Ranking minibinder variants against a Chryseobacterium protein

A tryptophan offers its broad indole ring from a strand of the target, a secretion system C-terminal sorting domain-containing protein from Chryseobacterium. Nearby strands add a methionine, a tyrosine and another tryptophan, with loops bordering the site.

The target sequence is: MKKLLLSAVLMTGTLFHAQSAELLSTTWYLRKVIKSNITYMPPQNNEIGSPTLTFTPTSGSSGTTTNMSSPICGTSIWAMIYLNEITASQFSFWTAGVGNNSTCTQPGNISFFNQYSNYFAFSNLHNYEITYSGNTKNLVLTNDYGDKAFYDSAFLGTKEESGTSKATSIKIYPNPVKDSFLEVKGAERMEWTKIYNAEGKLIQQNSADSGIDVSGLPKGGYFLEIKSQKGISRHSFIKE

The starting minibinder, 75 residues long, is: MLRPGYILGPDSEQYALVVEIHELHGEVKDRAEAKRAKARFEEVAERYVVEGMPAERAKEELREIIEELKELRDE

The two are predicted to dock like this:
């Protein structure tokens, strides 16, 4: 009994660490928001973009904080979080905001932007739960009002012909990147790459005849989109 | 404890000041003083977002909070 209890405690501790590590290291793709039992789906268009959720270390020297970012409407929803306030099932905003430079003009896009941003706006504490479906990770956030935001680790391509595991085989390295060059593994016949800053603004795009030159990027967190034969994949990386 | 929907607009200098306040706040040993400094930060954010305080004035007040936090950290 005591040996079994010790094993259970160790496994529980490992699971808590693994859950927060999975949260922080994964690019999450928004699938829906449920508020007051009404489901809101992200429109698929250029104004909305591709809402993701990522956590990127701050550019400061402390190493104790992270920025949450979710690009939408050419701007982003963002929050600042102390790493030691992220548990296996909860995180809490120290502060949060949303950019005031939205590029959305269509009523349906504006409506979705408002619903998604308001999910975050009046709740500091968020419960999170990560589950697995084959090779896909699923994330559910729940705010103080019981509203939910649903994400998974599978990306949305422009042509979706196969299961969700196809694009998850694409990886980038090194991360963090210190040198001038970011390598891509698993992408066949890359067509283009796009790099966005932590605020979700497009700052670099390249044709994909070679690896990805990041020598011109200041230190900080970035997002990378890769178009290849496998579709569009999305990644986060840190430039040192 | 609830935040307005728009606390701070995206201004690279203003955002950098908020990041610095966040980091310094975590380093202050006297947690009662840290709480008061954060309350001051939240008042600046509300005046900027809700009352239309000019960005340059908001940045000046954020810099004052940074100096306060540095002194508190060093105590």

That first tryptophan is target W94, and it faces helices 1 and 2 of the binder. Each round mutates the current lead, initially the starting design, and is judged against it. All structures and outcomes here come from computation, and none from an experiment.

Problem 1. What follows from L8V+F41Q, in the binder's opening loop and helix 2?

Solution. The pair is predicted to be strongly deleterious, leaving no reliable binding pose. Binder L8 had rested against target W78, and binder F41 against target W94 and T95. A shorter valine and a polar glutamine probably cover these surfaces poorly, though their effects cannot be separated.

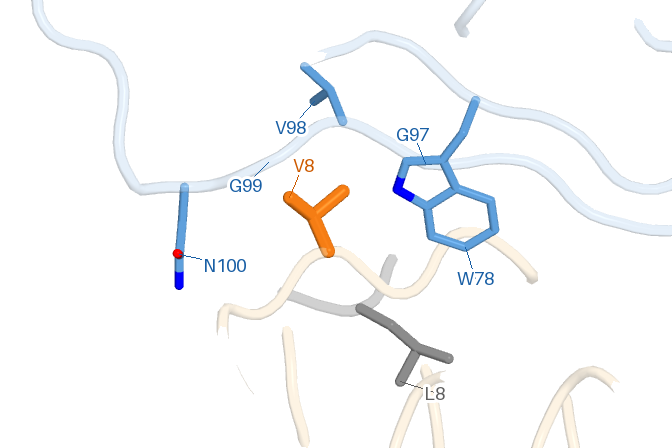
L8V is overlaid on the earlier pose, with the old side chain gray, the new one orange, and target W78 and G97 to N100 blue. Each close-up shows one of several predicted models, with close polar atoms joined by dashes; the discussion ignores those that don't recur across predictions.

Problem 2. How does V19A, in helix 1, fare?

Solution. It is predicted to be beneficial. Valine touched target T58 and M80; alanine keeps only M80, while binder L8 gains a backbone hydrogen bond with target G99. The smaller side chain may let the helix settle more comfortably. V19A is carried forward in the current lead.

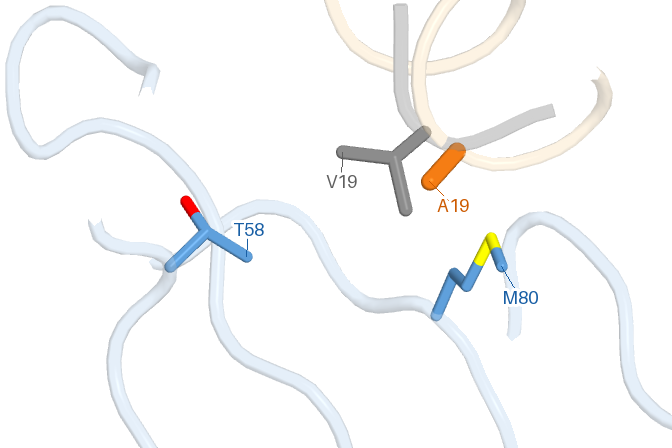
V19A is shown with target T58 and M80.

Problem 3. What does Y15S do in the same helix?

Solution. A strongly deleterious effect is predicted. The tyrosine hydrogen-bonded to target N67 and lay against target W78 and M80; with serine, the binder cannot be placed with confidence. Serine keeps a hydroxyl but presumably lacks the reach and ring surface those contacts need.

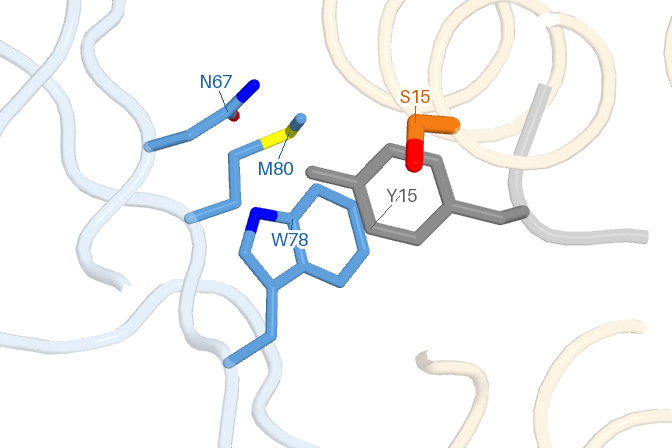
Y15S appears beside target N67, W78 and M80.

Problem 4. Does reversing the charge of the binder's last residue with E75R matter?

Solution. The mutation is predicted to be neutral. Neither side chain makes a lasting contact with the target, which likely explains why. The backbone bond between binder L8 and target G99 disappears at no evident cost, and the current lead stays.

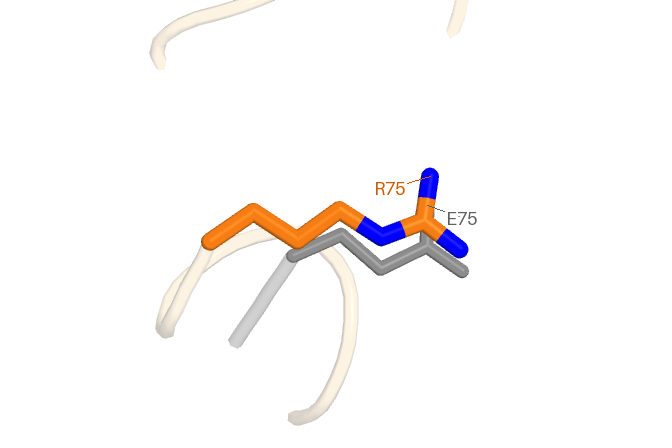
E75R is shown with no target residue close enough to draw.

Problem 5. What is the effect of V18A+E67A, in helices 1 and 3?

Solution. Together they are predicted to be strongly deleterious. Binder V18 sat against target M80, whereas alanine only grazes target M80 and W78. The pose shifts, and binder L8 loses its backbone bonds to target W78 and G99. Binder position 67 has no steady target contact either way, so lost packing at 18 is the likelier cause, though this round does not isolate it.

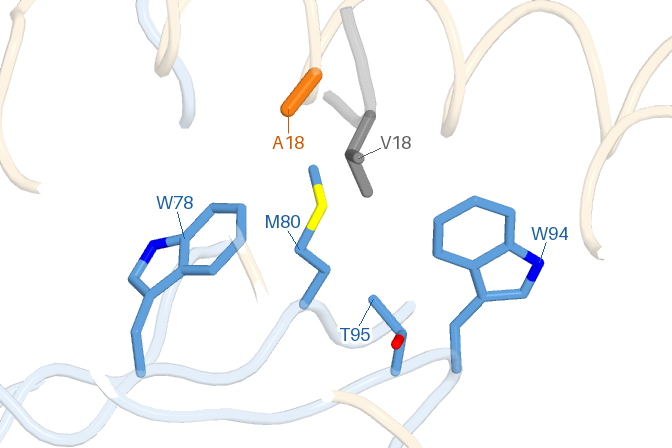
V18A is drawn among target W78, M80, W94 and T95.

Problem 6. How does the opening loop respond to R3I?

Solution. This change is predicted to be neutral and is not kept. Arginine leaned on target F122, which isoleucine hardly reaches. That contact seems to contribute little in this pose.

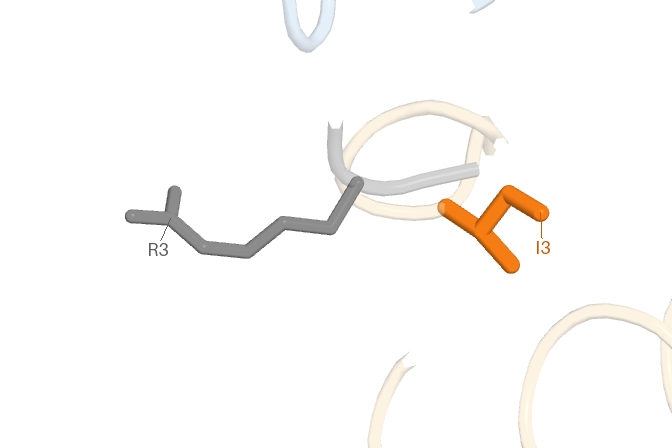
R3I is shown in overlay, with no target residue near enough to draw.

Problem 7. What about Y6N, further along that loop?

Solution. Y6N is predicted to be deleterious. Tyrosine only brushed target V98, and asparagine only brushes target A96, so direct contacts explain little. However, binder L8 loses its packing against target W78 and its backbone bond with target G99, suggesting that the ring helps hold the loop in place.

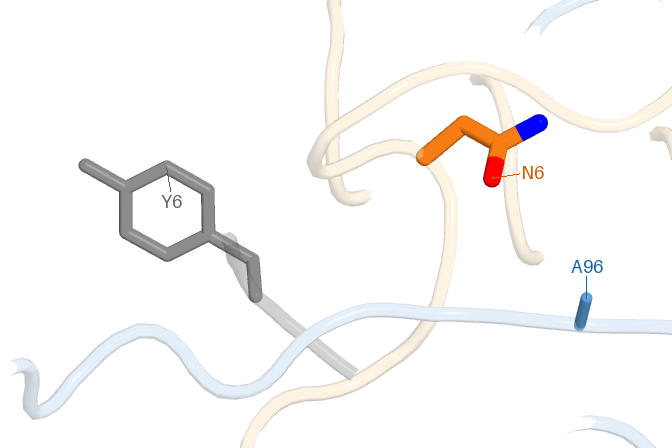
Y6N is overlaid near target A96.

Problem 8. What happens with I21E in helix 1?

Solution. The prediction is strongly deleterious, and no dependable pose remains. Isoleucine lay against the ring of target W94. Glutamate would put a charge on that largely nonpolar face, probably giving up water without finding a compensating partner.

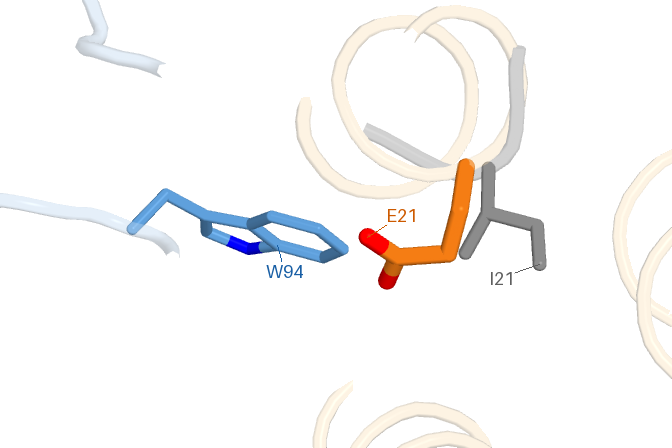
I21E is laid onto the earlier pose beside target W94.

Problem 9. How does G9W+I65V, in the opening loop and helix 3, compare with the current lead?

Solution. It is predicted to be deleterious. Glycine lightly touched target G99 and N100, while the new tryptophan lies against target W78 in a shifted pose. Binder G5 gains a backbone bond with target A96, and binder Y6 meets target V98 and A121, but binder L8 loses its hold on target W78 and G99. The bulky ring may displace more than it supplies. Binder position 65 makes no steady target contact, although an effect on the fold cannot be excluded.

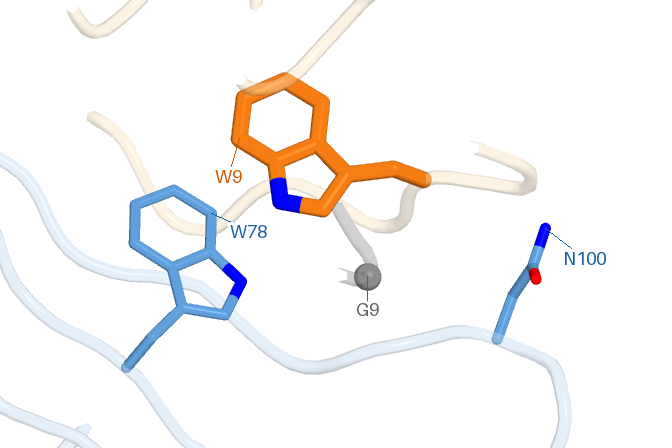
G9W is overlaid near target W78 and N100.

Problem 10. What comes of E23D+H25F, both in helix 1?

Solution. These mutations are predicted to be strongly deleterious, with no trustworthy placement of the binder. Binder E23 merely skimmed target T58, G60, S61 and T65, but binder H25 hydrogen-bonded to target Y82 and W94 and packed against the latter. A phenyl ring cannot make those bonds, a plausible cause, although the shorter aspartate may contribute.

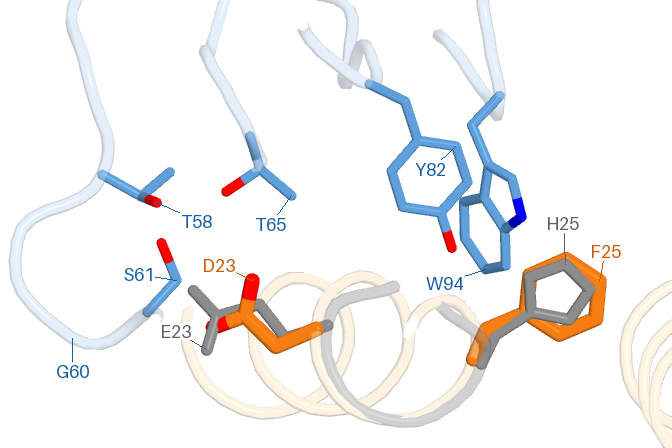
E23D+H25F is laid onto the earlier pose with target T58, T65, Y82 and W94.

Problem 11. How does helix 1 take V18Q?

Solution. Glutamine is predicted to be strongly deleterious. Where valine packed against target M80, the variant has no convincing pose. Together with the alanine in round 5, this suggests that the position needs enough nonpolar bulk to meet the methionine.

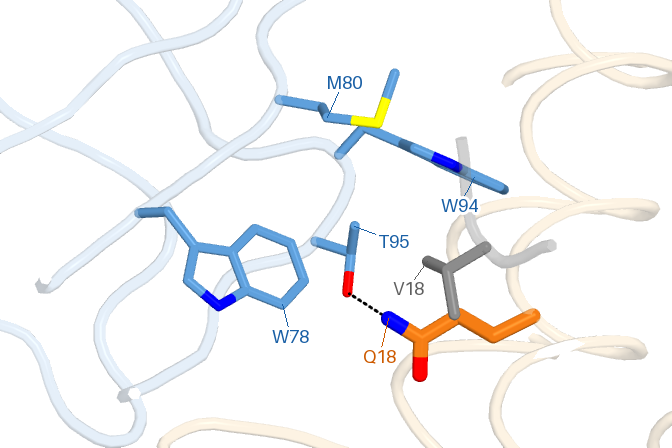
V18Q is shown with target W78, M80, W94 and T95.

Problem 12. What results from Y6G+Y15F, in the opening loop and helix 1?

Solution. The combination is predicted to be strongly deleterious. Binder F15 still lies against target W78 and M80, but lacks the hydroxyl that bonded to target N67. Binder position 6 grazes target V98 as before. Binder E23 gains a bond to target S61, while binder L8 loses its bond with target G99. The missing hydroxyl, a loop loosened by glycine, or both could be responsible; round 7 warns against blaming Y15F alone.

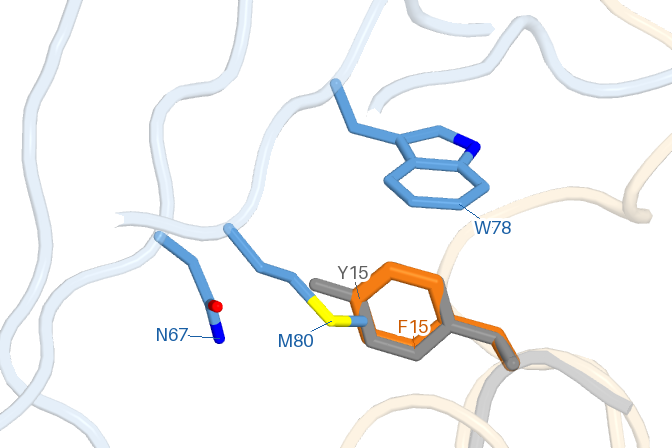
Y15F appears with target N67, W78 and M80.

Problem 13. Does P4I+I7A, in the opening loop, change the ranking?

Solution. The pair is predicted to be neutral and is left behind. Binder P4 and I7 had only glancing contacts, with target A121 and V98 respectively. Now I4 rests against target G97, V98 and A121, and A7 against target W78. Binder L8 loses its backbone bonds to target W78 and G99, so gains and losses may cancel.

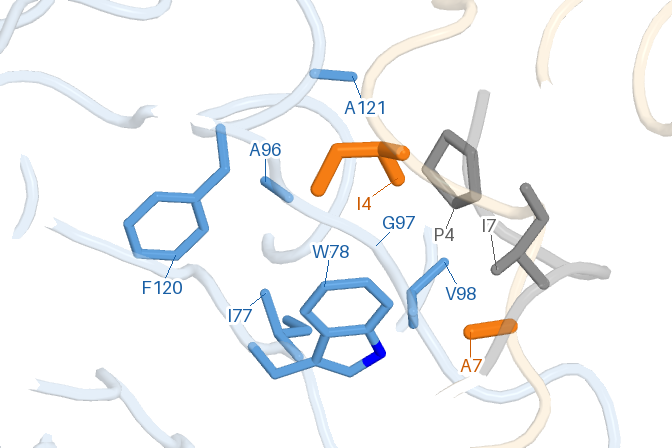
P4I+I7A is drawn with target residues including W78, G97, V98 and A121.

Problem 14. What does K38L do in helix 2?

Solution. It is predicted to be strongly deleterious, and the pose becomes uncertain. Lysine both lay along target W94 and hydrogen-bonded to its backbone. Leucine offers hydrocarbon but no donor, so the long chain with its amino tip appears to matter.

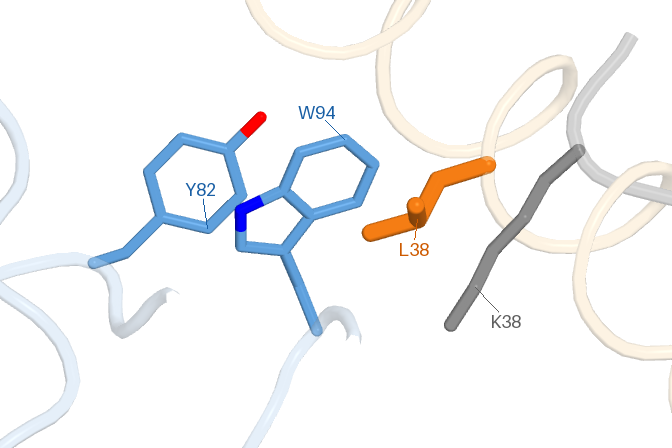
K38L is shown beside target Y82 and W94.

Problem 15. How does H22R+H25M, in helix 1, turn out?

Solution. Replacing both histidines this way is predicted to be strongly deleterious; no reliable complex emerges. Binder H22 nestled among target T65, M80, I81, Y82 and W94, and binder H25 bonded to the last two. Charged, flexible arginine may suit that pocket poorly, and methionine cannot reproduce histidine's bonds. Either could account for the result.

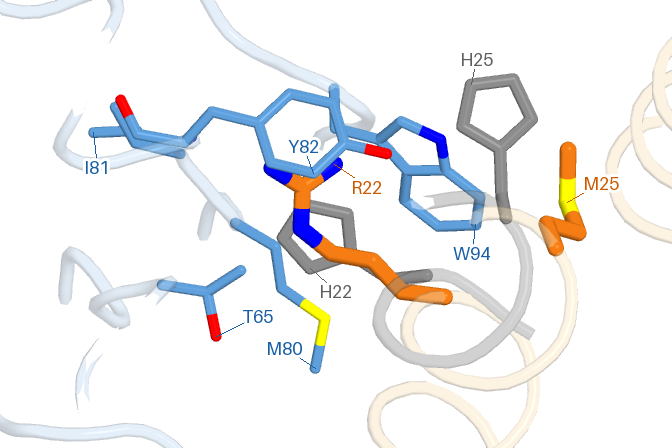
H22R+H25M appears among target T65, M80, I81, Y82 and W94.

Problem 16. What happens with L2M+K38L, in the opening loop and helix 2?

Solution. A strongly deleterious outcome is predicted, without a well-defined pose. Binder L2 scarcely reached target T95 and A96, whereas binder K38 held target W94. K38L alone had a similar effect in round 14, and methionine evidently offers no rescue.

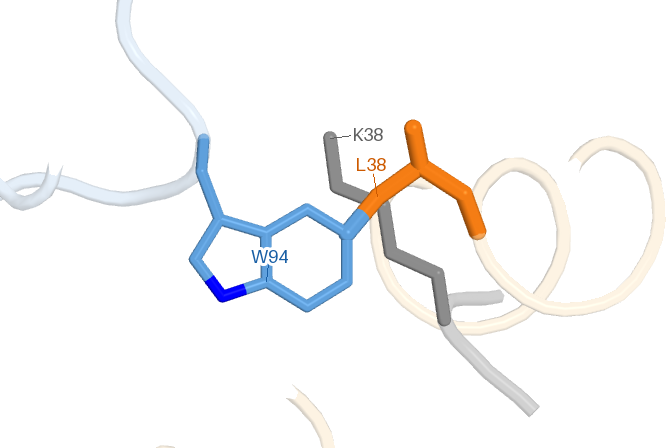
K38L is drawn next to target W94.

Problem 17. How does L8K+E75R, at opposite ends of the binder, fare?

Solution. The pair is predicted to be beneficial. Leucine had packed against target W78 and made backbone bonds to it and to target G99; lysine instead lies against target V98. The pose shifts, and binder R3 gains hydrogen bonds to the backbone of target F93 and A121, plus packing against target T95. Since E75R alone was neutral and still makes no steady contact, L8K probably drives the gain by reseating the loop. Both mutations join the current lead.

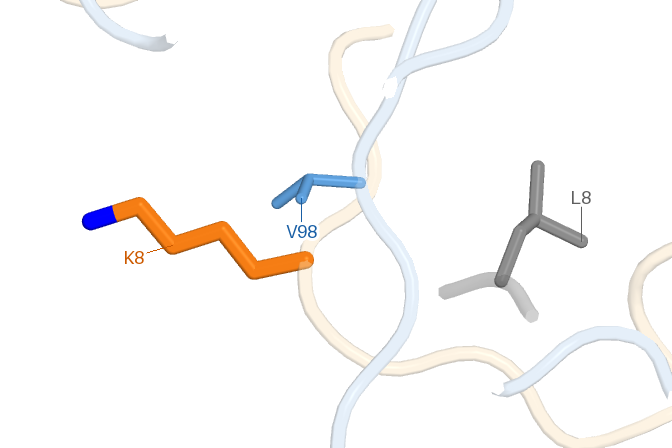
L8K is overlaid beside target V98.

Problem 18. What is the effect of E13Q+H22F, both in helix 1?

Solution. A beneficial effect is predicted, and both mutations are kept. Binder F22 retains histidine's contacts with target T65, M80, I81, Y82 and W94, including the backbone bond to Y82. Binder position 13, previously without a steady contact, now grazes target K219. Binder S12 gains bonds to the backbone of target A198 and G221, and binder Y15 reaches target I238. Packing is lost between binder R3 and target N124, and between binder H25 and target Y82. Phenylalanine may better suit the largely nonpolar pocket, and glutamine may help the start of the helix approach, but neither is tested alone.

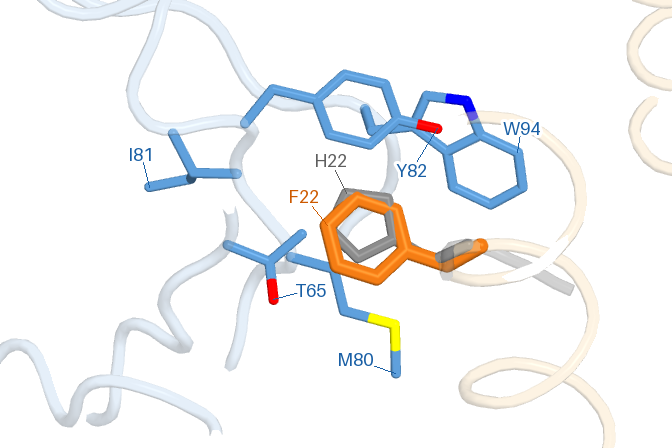
H22F is shown among target T65, M80, I81, Y82 and W94.

The best design overall carries L8K+E13Q+V19A+H22F+E75R and ranks far above the start in the predictions. Its sequence is: MLRPGYIKGPDSQQYALVAEIFELHGEVKDRAEAKRAKARFEEVAERYVVEGMPAERAKEELREIIEELKELRDR

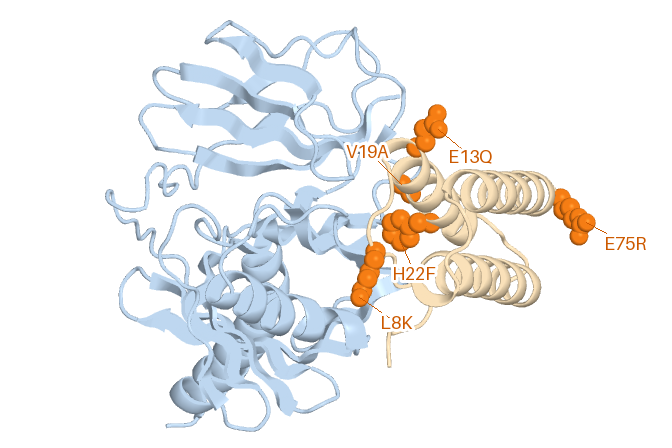
The final complex shows the target in pale blue and the binder in pale orange, with side chains that differ from the start as orange spheres.

The predictions favor a binder that covers target W94, M80 and W78 with nonpolar surface. Binder I21 and F41 lie against target W94, and an aromatic ring at binder position 22 spans target W94 and M80. Beside that methionine, the binder does best with valine at 18, a small alanine at 19 and tyrosine at 15, whose ring also reaches target W78.

Around this core, the favored binder residues combine packing with hydrogen bonds: H25 bonds to target Y82 and W94, and K38 to the backbone of target W94. In the best design, the opening loop keeps Y6, carries lysine at 8 and pairs its backbone with target A96 and V98, while binder R3 and S12 add bonds on either side.

The predictions argue against polar or charged replacements at binder positions 18 and 21, a small side chain at 15, loss of the ring at 6, and a purely nonpolar residue at 38. With less certainty, because the mutations came in pairs, they also disfavor bulk at 9, alanine at 18, arginine at 22, loss of hydrogen bonding at 25 and a polar residue at 41.